The target is the cytotoxic translational repressor of a toxin-antitoxin stability system from Mesorhizobium ephedrae, possibly one domain of it.

Target sequence: MKEIAYSKAALKALMRMPANTAALIRSKIEQYAREPETLANNVKTLAGMDGVLRLRVGDWRVVFTETGDVVAIIRVAPRGGAYE

Starting binder, a nanobody numbered straight along the chain shown: EVQLQASGGGLVQAGGSLRLSCAASGRTDNLAVMAWFRQAPGKEREFVTAIFLNDGDTSYTDSVKGRFTISRDNAKNTVYLEMNSLKPEDTAVYYCATIRLTSGSGRGSGTMHTYWGQGTQVTVSS

Predicted structure:
Amino acid sequence: MKEIAYSKAALKALMRMPANTAALIRSKIEQYAREPETLANNVKTLAGMDGVLRLRVGDWRVVFTETGDVVAIIRVAPRGGAYE
Amino acid sequence: EVQLQASGGGLVQAGGSLRLSCAASGRTDNLAVMAWFRQAPGKEREFVTAIFLNDGDTSYTDSVKGRFTISRDNAKNTVYLEMNSLKPEDTAVYYCATIRLTSGSGRGSGTMHTYWGQGTQVTVSS
Repeated sequence: MKEIAYSKAALKALMRMPANTAALIRSKIEQYAREPETLANNVKTLAGMDGVLRLRVGDWRVVFTETGDVVAIIRVAPRGGAYE
Repeated sequence: EVQLQASGGGLVQAGGSLRLSCAASGRTDNLAVMAWFRQAPGKEREFVTAIFLNDGDTSYTDSVKGRFTISRDNAKNTVYLEMNSLKPEDTAVYYCATIRLTSGSGRGSGTMHTYWGQGTQVTVSS
């Protein structure tokens, strides 16, 4: 299971959303770090951004990088808002 | 297993000031953030402000910038919310919250836990 690191931006976003939504997003991030193959259909590389991935959780997108044993959570944003 | 105690609420006239405090106890290792939220009657709980405990960086919702200040006392795992120039729209139950990040039982694991305190009522009369 890979280590998870949260950016300040990701923590700010998780604090600002409804608690049940934040809990679901956290559980999916942890699932990915443990068993990435179970979420393969929800993960894509961001266009034009080598090494940057996004995980889909309902209407939300988790932007992250994955290097060695670390899943680094960069941003959590609603659909359409995550890629700048 | 983190307990949060919020205090300092009360009734104040518009333009007045209050200072809230939130003390964390229990398993306070690896607290990453301490934050204030508020919930007005009939509305959803909303983010007010947060402080990152590692470096003291702060974040504020737009409606309180310039009026509210969050600060911390690292020796006591306590944060304060100084509220100035209070408006009737600030009337709400104020909740403190914290995010604790645990290290996992090995490489590549970690768990994020959010803990909530009981609220303290702030009422701003016109």

Every structure and outcome below is computed, not measured: the effect of each sequence change is inferred from how a structure prediction model rates the interface.

The first variant is V33P/L101H, with one mutation in CDR1 and one in CDR3. Predicted binding is weaker, and the starting design remains the parent. P33 still rests against the target's M15, as V33 does. At 101, leucine's contact with the target's Y6 gives way to a hydrogen bond from the histidine side chain to the backbone of the target's I4. The polar contact perhaps does not repay the lost hydrophobic one, though the pair leaves the blame unassigned.

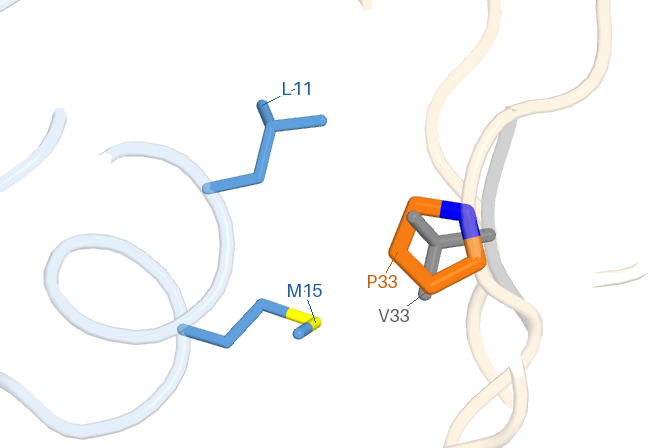
V33P beside the target's L11 and M15, with the old side chain in gray, the new one orange and the target's residues blue. Throughout, dashed lines are the polar contacts of just the one model drawn; the description keeps to bonds found in a majority of the models.

F52Y/G110R changes CDR2 and CDR3 together. Predicted binding is much weaker, so the parent stays. In the parent, F52 lies against the target's K8, L11 and K12, while G110 only grazes the target's I4 and E30. The model no longer places this variant with confidence, so there are no new contacts to read. Tyrosine is close to phenylalanine in size and shape, and the contacts do not say which mutation does the damage.

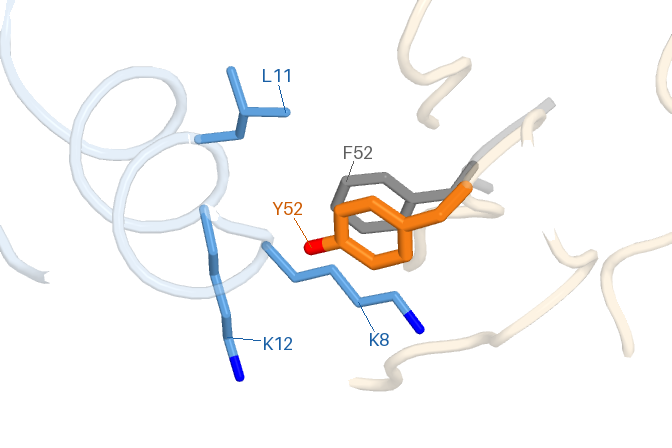
F52Y, drawn with the target's K8, L11 and K12.

The next variant, F52D/G108V, returns to position 52 and adds a CDR3 mutation. Predicted binding is again much weaker; the parent is unchanged. Position 52 faces K8, L11 and K12 of the target, and G108 makes only a passing contact with the target's M1. The predicted placement is unreliable here too. A short, charged aspartate probably cannot cover L11 as the phenylalanine ring does, but V108 may share the blame.

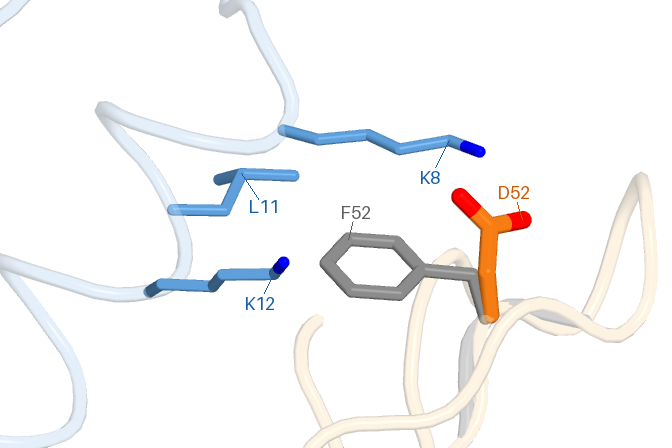
F52D laid onto the earlier design's pose, near the target's K8, L11 and K12.

R107F/S109V puts two hydrophobic residues into CDR3. Predicted binding is stronger, and this variant becomes the parent. R107 had paired its charge with the target's D69; F107 gives that up and sits against the target's L11. S109 had merely brushed the target's M1 and E3, whereas V109 packs against E3 and A5. The backbone of G108 also gains a hydrogen bond with the backbone of the target's Y6. The added hydrophobic contact likely helps, with the credit shared between the two mutations.

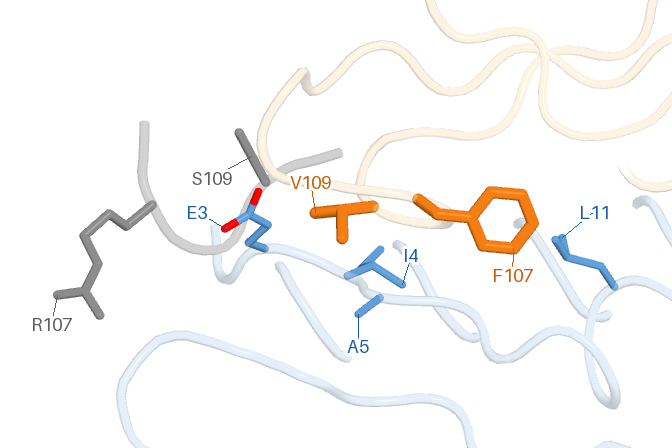
R107F and S109V, with the old binder laid onto the new pose, near the target's E3, I4, A5 and L11.

S59G/G108N pairs a CDR2 mutation with one in CDR3. Predicted binding is weaker, and the parent stands. S59 packs on the target's K12 and hydrogen-bonds to its R16; G59, with no side chain to offer, hardly meets K12. N108 keeps the backbone hydrogen bond with the target's Y6. Elsewhere, F47 lets go of the target's M15 and F107 of its L11, while A35 gains M15 and the backbone of S105 gains a hydrogen bond to E3. The losses seem to outweigh the gains, but the two mutations are not separated.

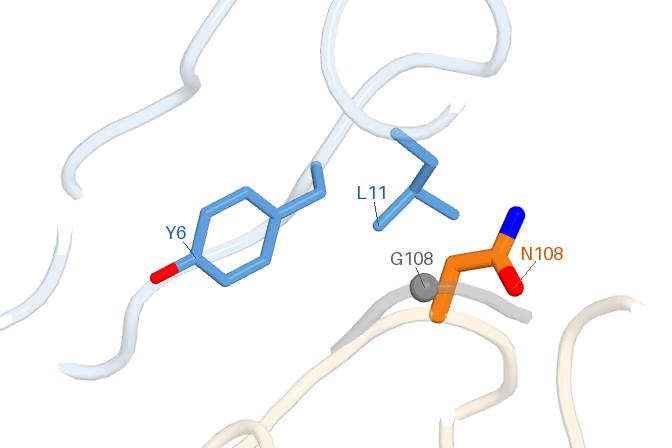
G108N, with the target's Y6 and L11.

G104R is a single mutation in CDR3. Predicted binding is weaker, and the parent is kept. G104 has no lasting contact with the target, and R104 does little more than skim the target's E3, despite the opposite charges. Meanwhile F107 loses the target's L11, G108 loses its backbone hydrogen bond with Y6, and V109 loses A5. The weak new contact probably does not make up for those losses.

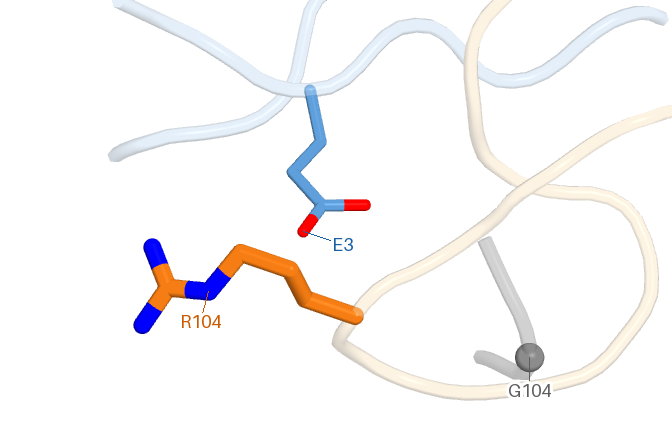
G104R near the target's E3, with the old binder laid onto the new pose.

D57V/S103H alters CDR2 and CDR3. Predicted binding is much weaker, and the parent does not change. In the parent, D57 forms a salt bridge with the target's K8, and S103 hydrogen-bonds to the target's E3. The model gives no trustworthy placement for the variant. Valine cannot answer the lysine's charge, which may be part of the cause; the role of H103 stays unknown.

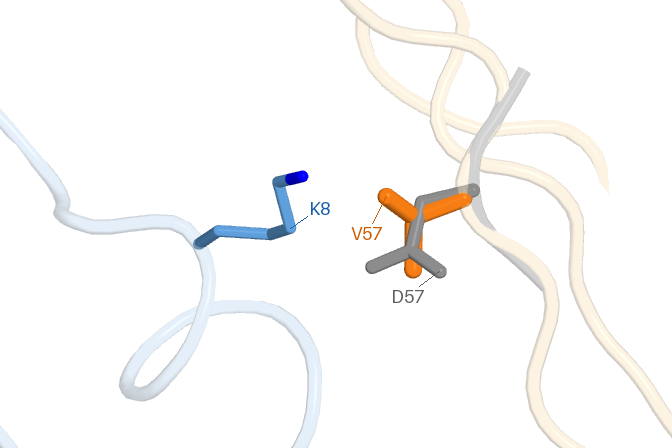
D57V laid onto the earlier design's pose, beside the target's K8.

S59R/V109L enlarges one side chain in CDR2 and another in CDR3. Predicted binding is much weaker, so the parent remains. S59 touches the target's K12 and hydrogen-bonds to its R16, while V109 packs on E3 and A5. With the variant's pose uncertain, the replacements' contacts cannot be described. Arginine would bring positive charge towards two positive target residues, a plausible source of repulsion, but L109 is not cleared.

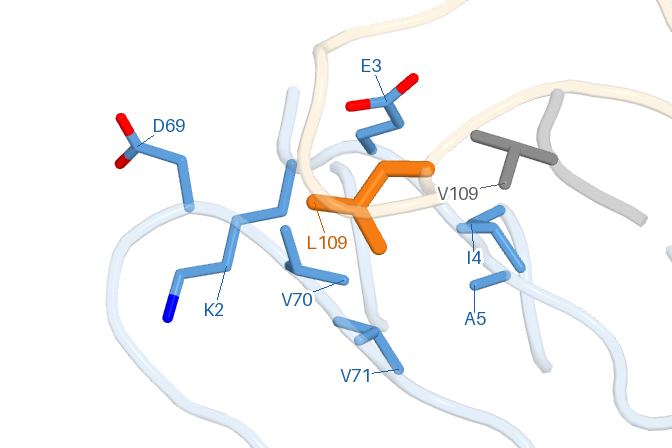
V109L laid onto the earlier design's pose, among the target's K2, E3, I4, A5, D69, V70 and V71.

D55Y/G108V again joins CDR2 to CDR3. Predicted binding is much weaker, and the parent holds. D55 forms a salt bridge with the target's K8, and G108 shares a backbone hydrogen bond with the target's Y6. The model cannot settle on a pose for the variant. Tyrosine carries no negative charge to pair with K8, which may matter, though valine at 108 could contribute as well.

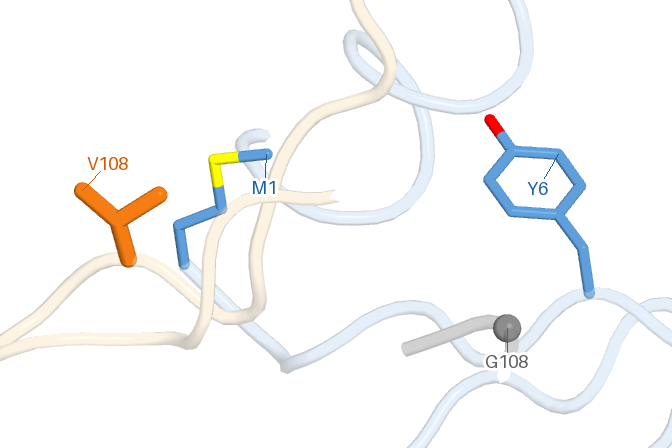
G108V laid onto the earlier design's pose, near the target's M1 and Y6.

F52E/G110T places an acid at 52 and a threonine at 110. Predicted binding is much weaker; the parent carries on. Two of the three target residues under F52 are lysines, K8 and K12, so an acid might look attractive there. The third is L11, and a charged side chain is a poor partner for it. G110 also forms a backbone hydrogen bond with the target's I4 in the parent. The variant's pose is too uncertain to show which mutation matters more.

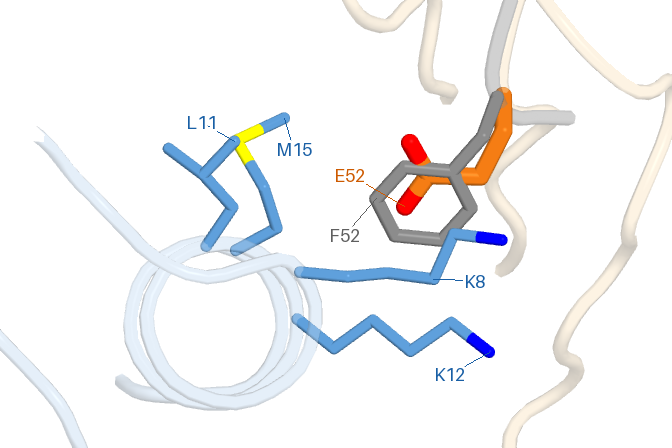
F52E, shown with the target's K8, L11, K12 and M15.

G108V/T111D changes two CDR3 positions. Predicted binding is weaker, and the parent stays in place. V108 only skims the target's I4, A5 and Y6, without the backbone hydrogen bond G108 has with Y6. T111 lightly touches the target's E30, and D111 finds no steady partner, perhaps because two acids repel. L101 and M112 both lose Y6. F107 trades L11 for S7, and the backbone of M112 gains a hydrogen bond to R26. The two mutations' shares cannot be divided.

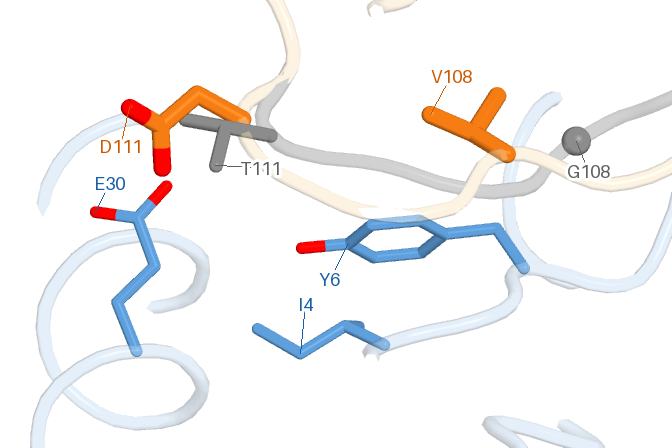
G108V and T111D, with the target's I4, Y6 and E30.

T111I tests position 111 alone. Predicted binding is stronger, and I111 is carried into the new parent. Where T111 scarcely meets the target's E30, I111 packs against both M1 and E30. F107 also adds a contact with the target's K8. Isoleucine's larger hydrophobic side chain probably suits M1 better than threonine's does.

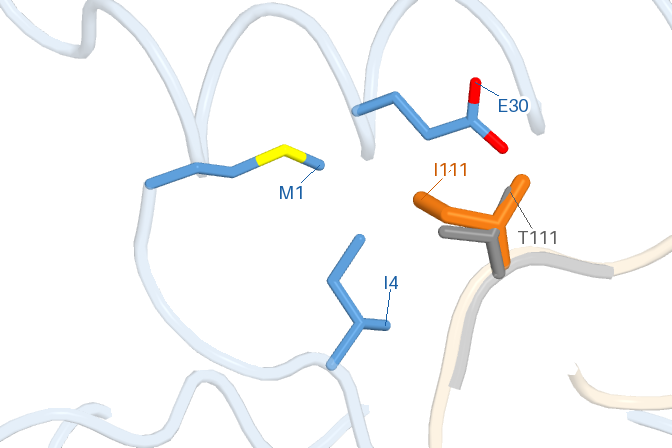
T111I, beside the target's M1, I4 and E30.

F107R/V109A puts the starting arginine back at 107 and shortens 109. Predicted binding is weaker, and the parent is retained. F107 packs on the target's K8 and L11; R107 leaves both and just reaches M1. A109 keeps E3 and gains a backbone hydrogen bond with I4, but gives up A5. Hydrogen bonds from S103 and S105 to E3 disappear, as does the one between the backbones of G108 and Y6. Arginine is a doubtful neighbour for the positive K8, though both mutations may contribute.

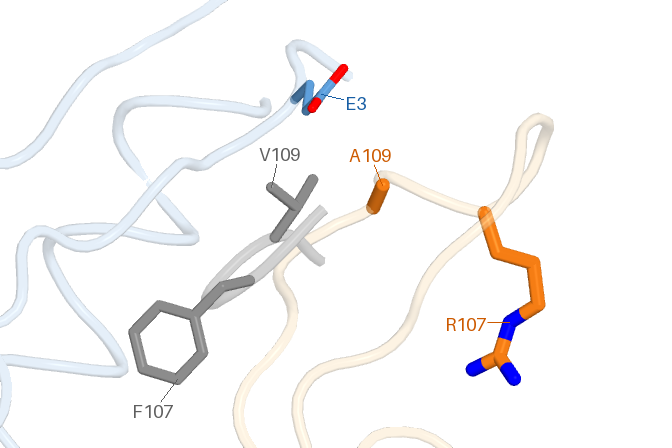
V109A and F107R, with the old binder laid onto the new pose, near the target's E3.

G108Y/T114Y introduces two tyrosines into CDR3. Predicted binding is much stronger, and both pass into the new parent. Y108 keeps the backbone hydrogen bond with the target's Y6 and adds packing on K8 and L11. Y114 touches M15 and R26 only lightly, where T114 had grazed R26 alone. F52 gains M15, D57 gains a salt bridge with K12, and L101 moves from Y6 to L11. F37 loses M15, and S103 loses its hydrogen bond to E3. The broad aromatic surface at 108 is a likely contributor, but this pair alone cannot prove it.

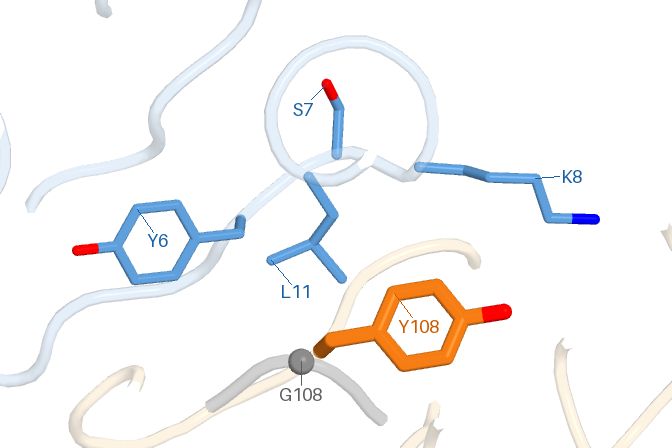
G108Y, with the target's Y6, S7, K8 and L11.

Y108S takes away just one of those tyrosines. Predicted binding is weaker, so the parent keeps Y108. The backbone hydrogen bond with the target's Y6 survives, but the packing on K8 and L11 is gone. Serine is probably too small to cover them, and with Y114 still present, the comparison favors tyrosine at 108 in its own right.

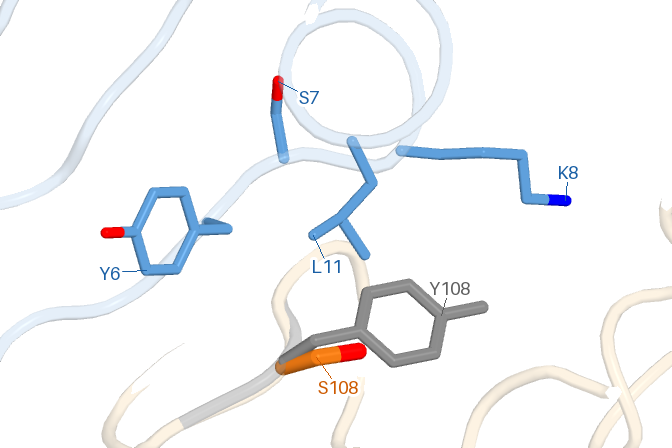
Y108S, near the target's Y6, S7, K8 and L11.

A50K is a single mutation in CDR2. Predicted binding is much weaker, and the parent is unaffected. A50 is a small residue resting against the target's M15. With lysine there, the model loses confidence in the whole placement. A long, charged side chain is likely a poor fit for a spot where a small one meets methionine.

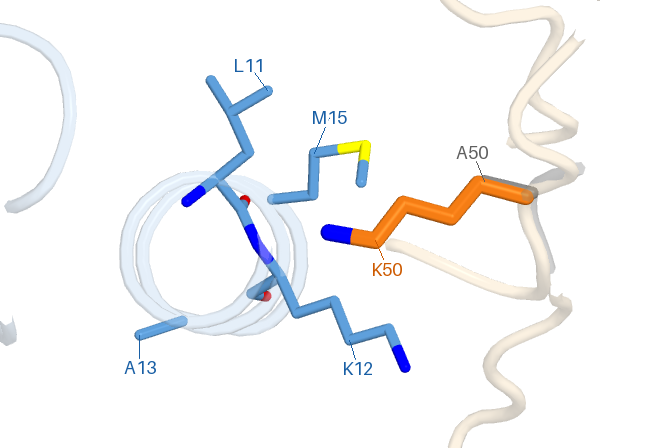
A50K laid onto the earlier design's pose, near the target's L11, K12, A13 and M15.

S59G/G110L removes a side chain in CDR2 and adds one in CDR3. Predicted binding is much weaker, and the parent stays. S59 now packs on the target's K12, and the backbone of G110 hydrogen-bonds with that of I4. No dependable pose emerges for the variant. Leucine's bulk may disturb the close backbone pairing at 110, but the loss of S59 is tangled up with it.

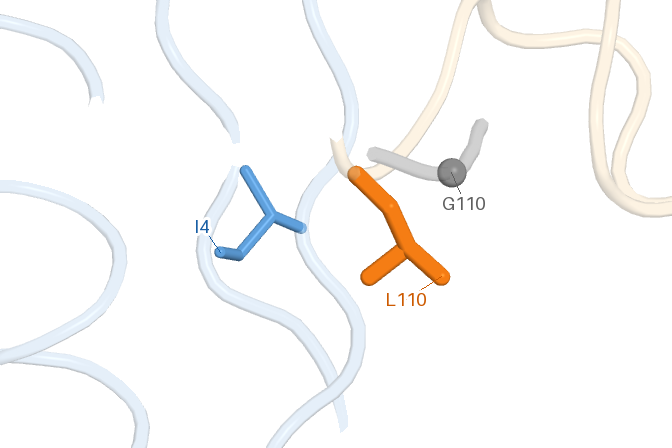
G110L, beside the target's I4.

Y114L tests the second tyrosine by itself. Predicted binding is much weaker, and the parent keeps Y114. L114 has no steady contact with the target, while Y114 has only light ones with M15 and R26. F52 loses M15, L101 swaps L11 for Y6, and F107 loses A5; S103 and S105 regain hydrogen bonds to E3. These modest shifts do not fully explain so large a drop.

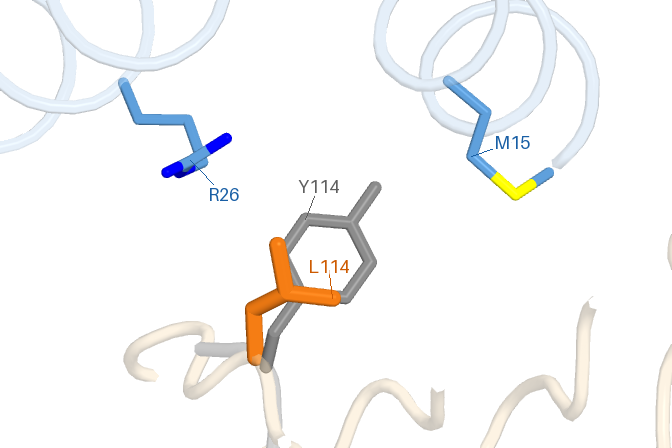
Y114L, near the target's M15 and R26.

The best design overall is therefore the G108Y/T114Y variant, which also carries R107F, S109V and T111I. Its predicted binding is much stronger than the starting design's.

Final binder: EVQLQASGGGLVQAGGSLRLSCAASGRTDNLAVMAWFRQAPGKEREFVTAIFLNDGDTSYTDSVKGRFTISRDNAKNTVYLEMNSLKPEDTAVYYCATIRLTSGSGFYVGIMHYYWGQGTQVTVSS

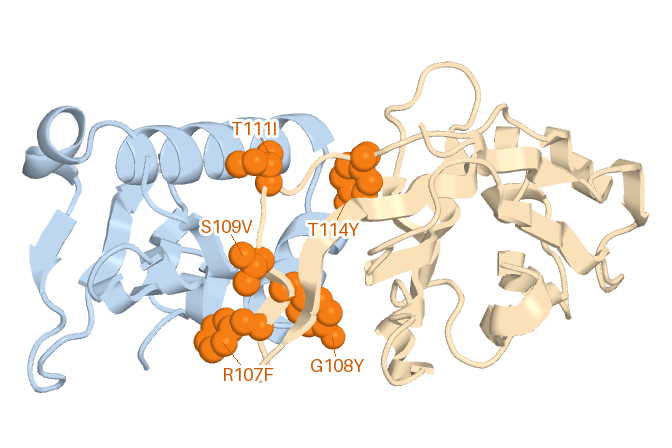
The whole final complex, with the target pale blue, the binder pale orange and the side chains that differ from the start as orange spheres.

For this target, the predictions favor a hydrophobic CDR3 flanked by acidic residues in CDR2. Tyrosine at 108 has the clearest support: it covers K8 and L11 of the target, and serine in its place is weaker. Isoleucine at 111 is favored over threonine on its own evidence. Phenylalanine at 107 and valine at 109 look useful together, but they were never tested apart. Tyrosine at 114 is strongly preferred to leucine, for reasons the contacts leave partly open.

In CDR2, F52 lies over K8, L11 and K12, and every variant that replaces it is much weaker, though always alongside a second mutation. D55 and D57 offer negative charge to the target's lysines and are best kept, with the same caution. Position 50 wants something small against M15, and lysine there is strongly disfavored. S59 is worth keeping: glycine and arginine both appear only in weaker variants, again with partners.

The things to avoid are added positive charge near K8, K12 and R16, and the loss of hydrophobic cover over L11. Side chains at G110 also call for care, since arginine, threonine and leucine all coincide with much weaker predictions, though never alone. Finally, a new charge pair at the edge is no sure gain: G104R reaches towards E3, yet predicted binding falls as contacts elsewhere are lost.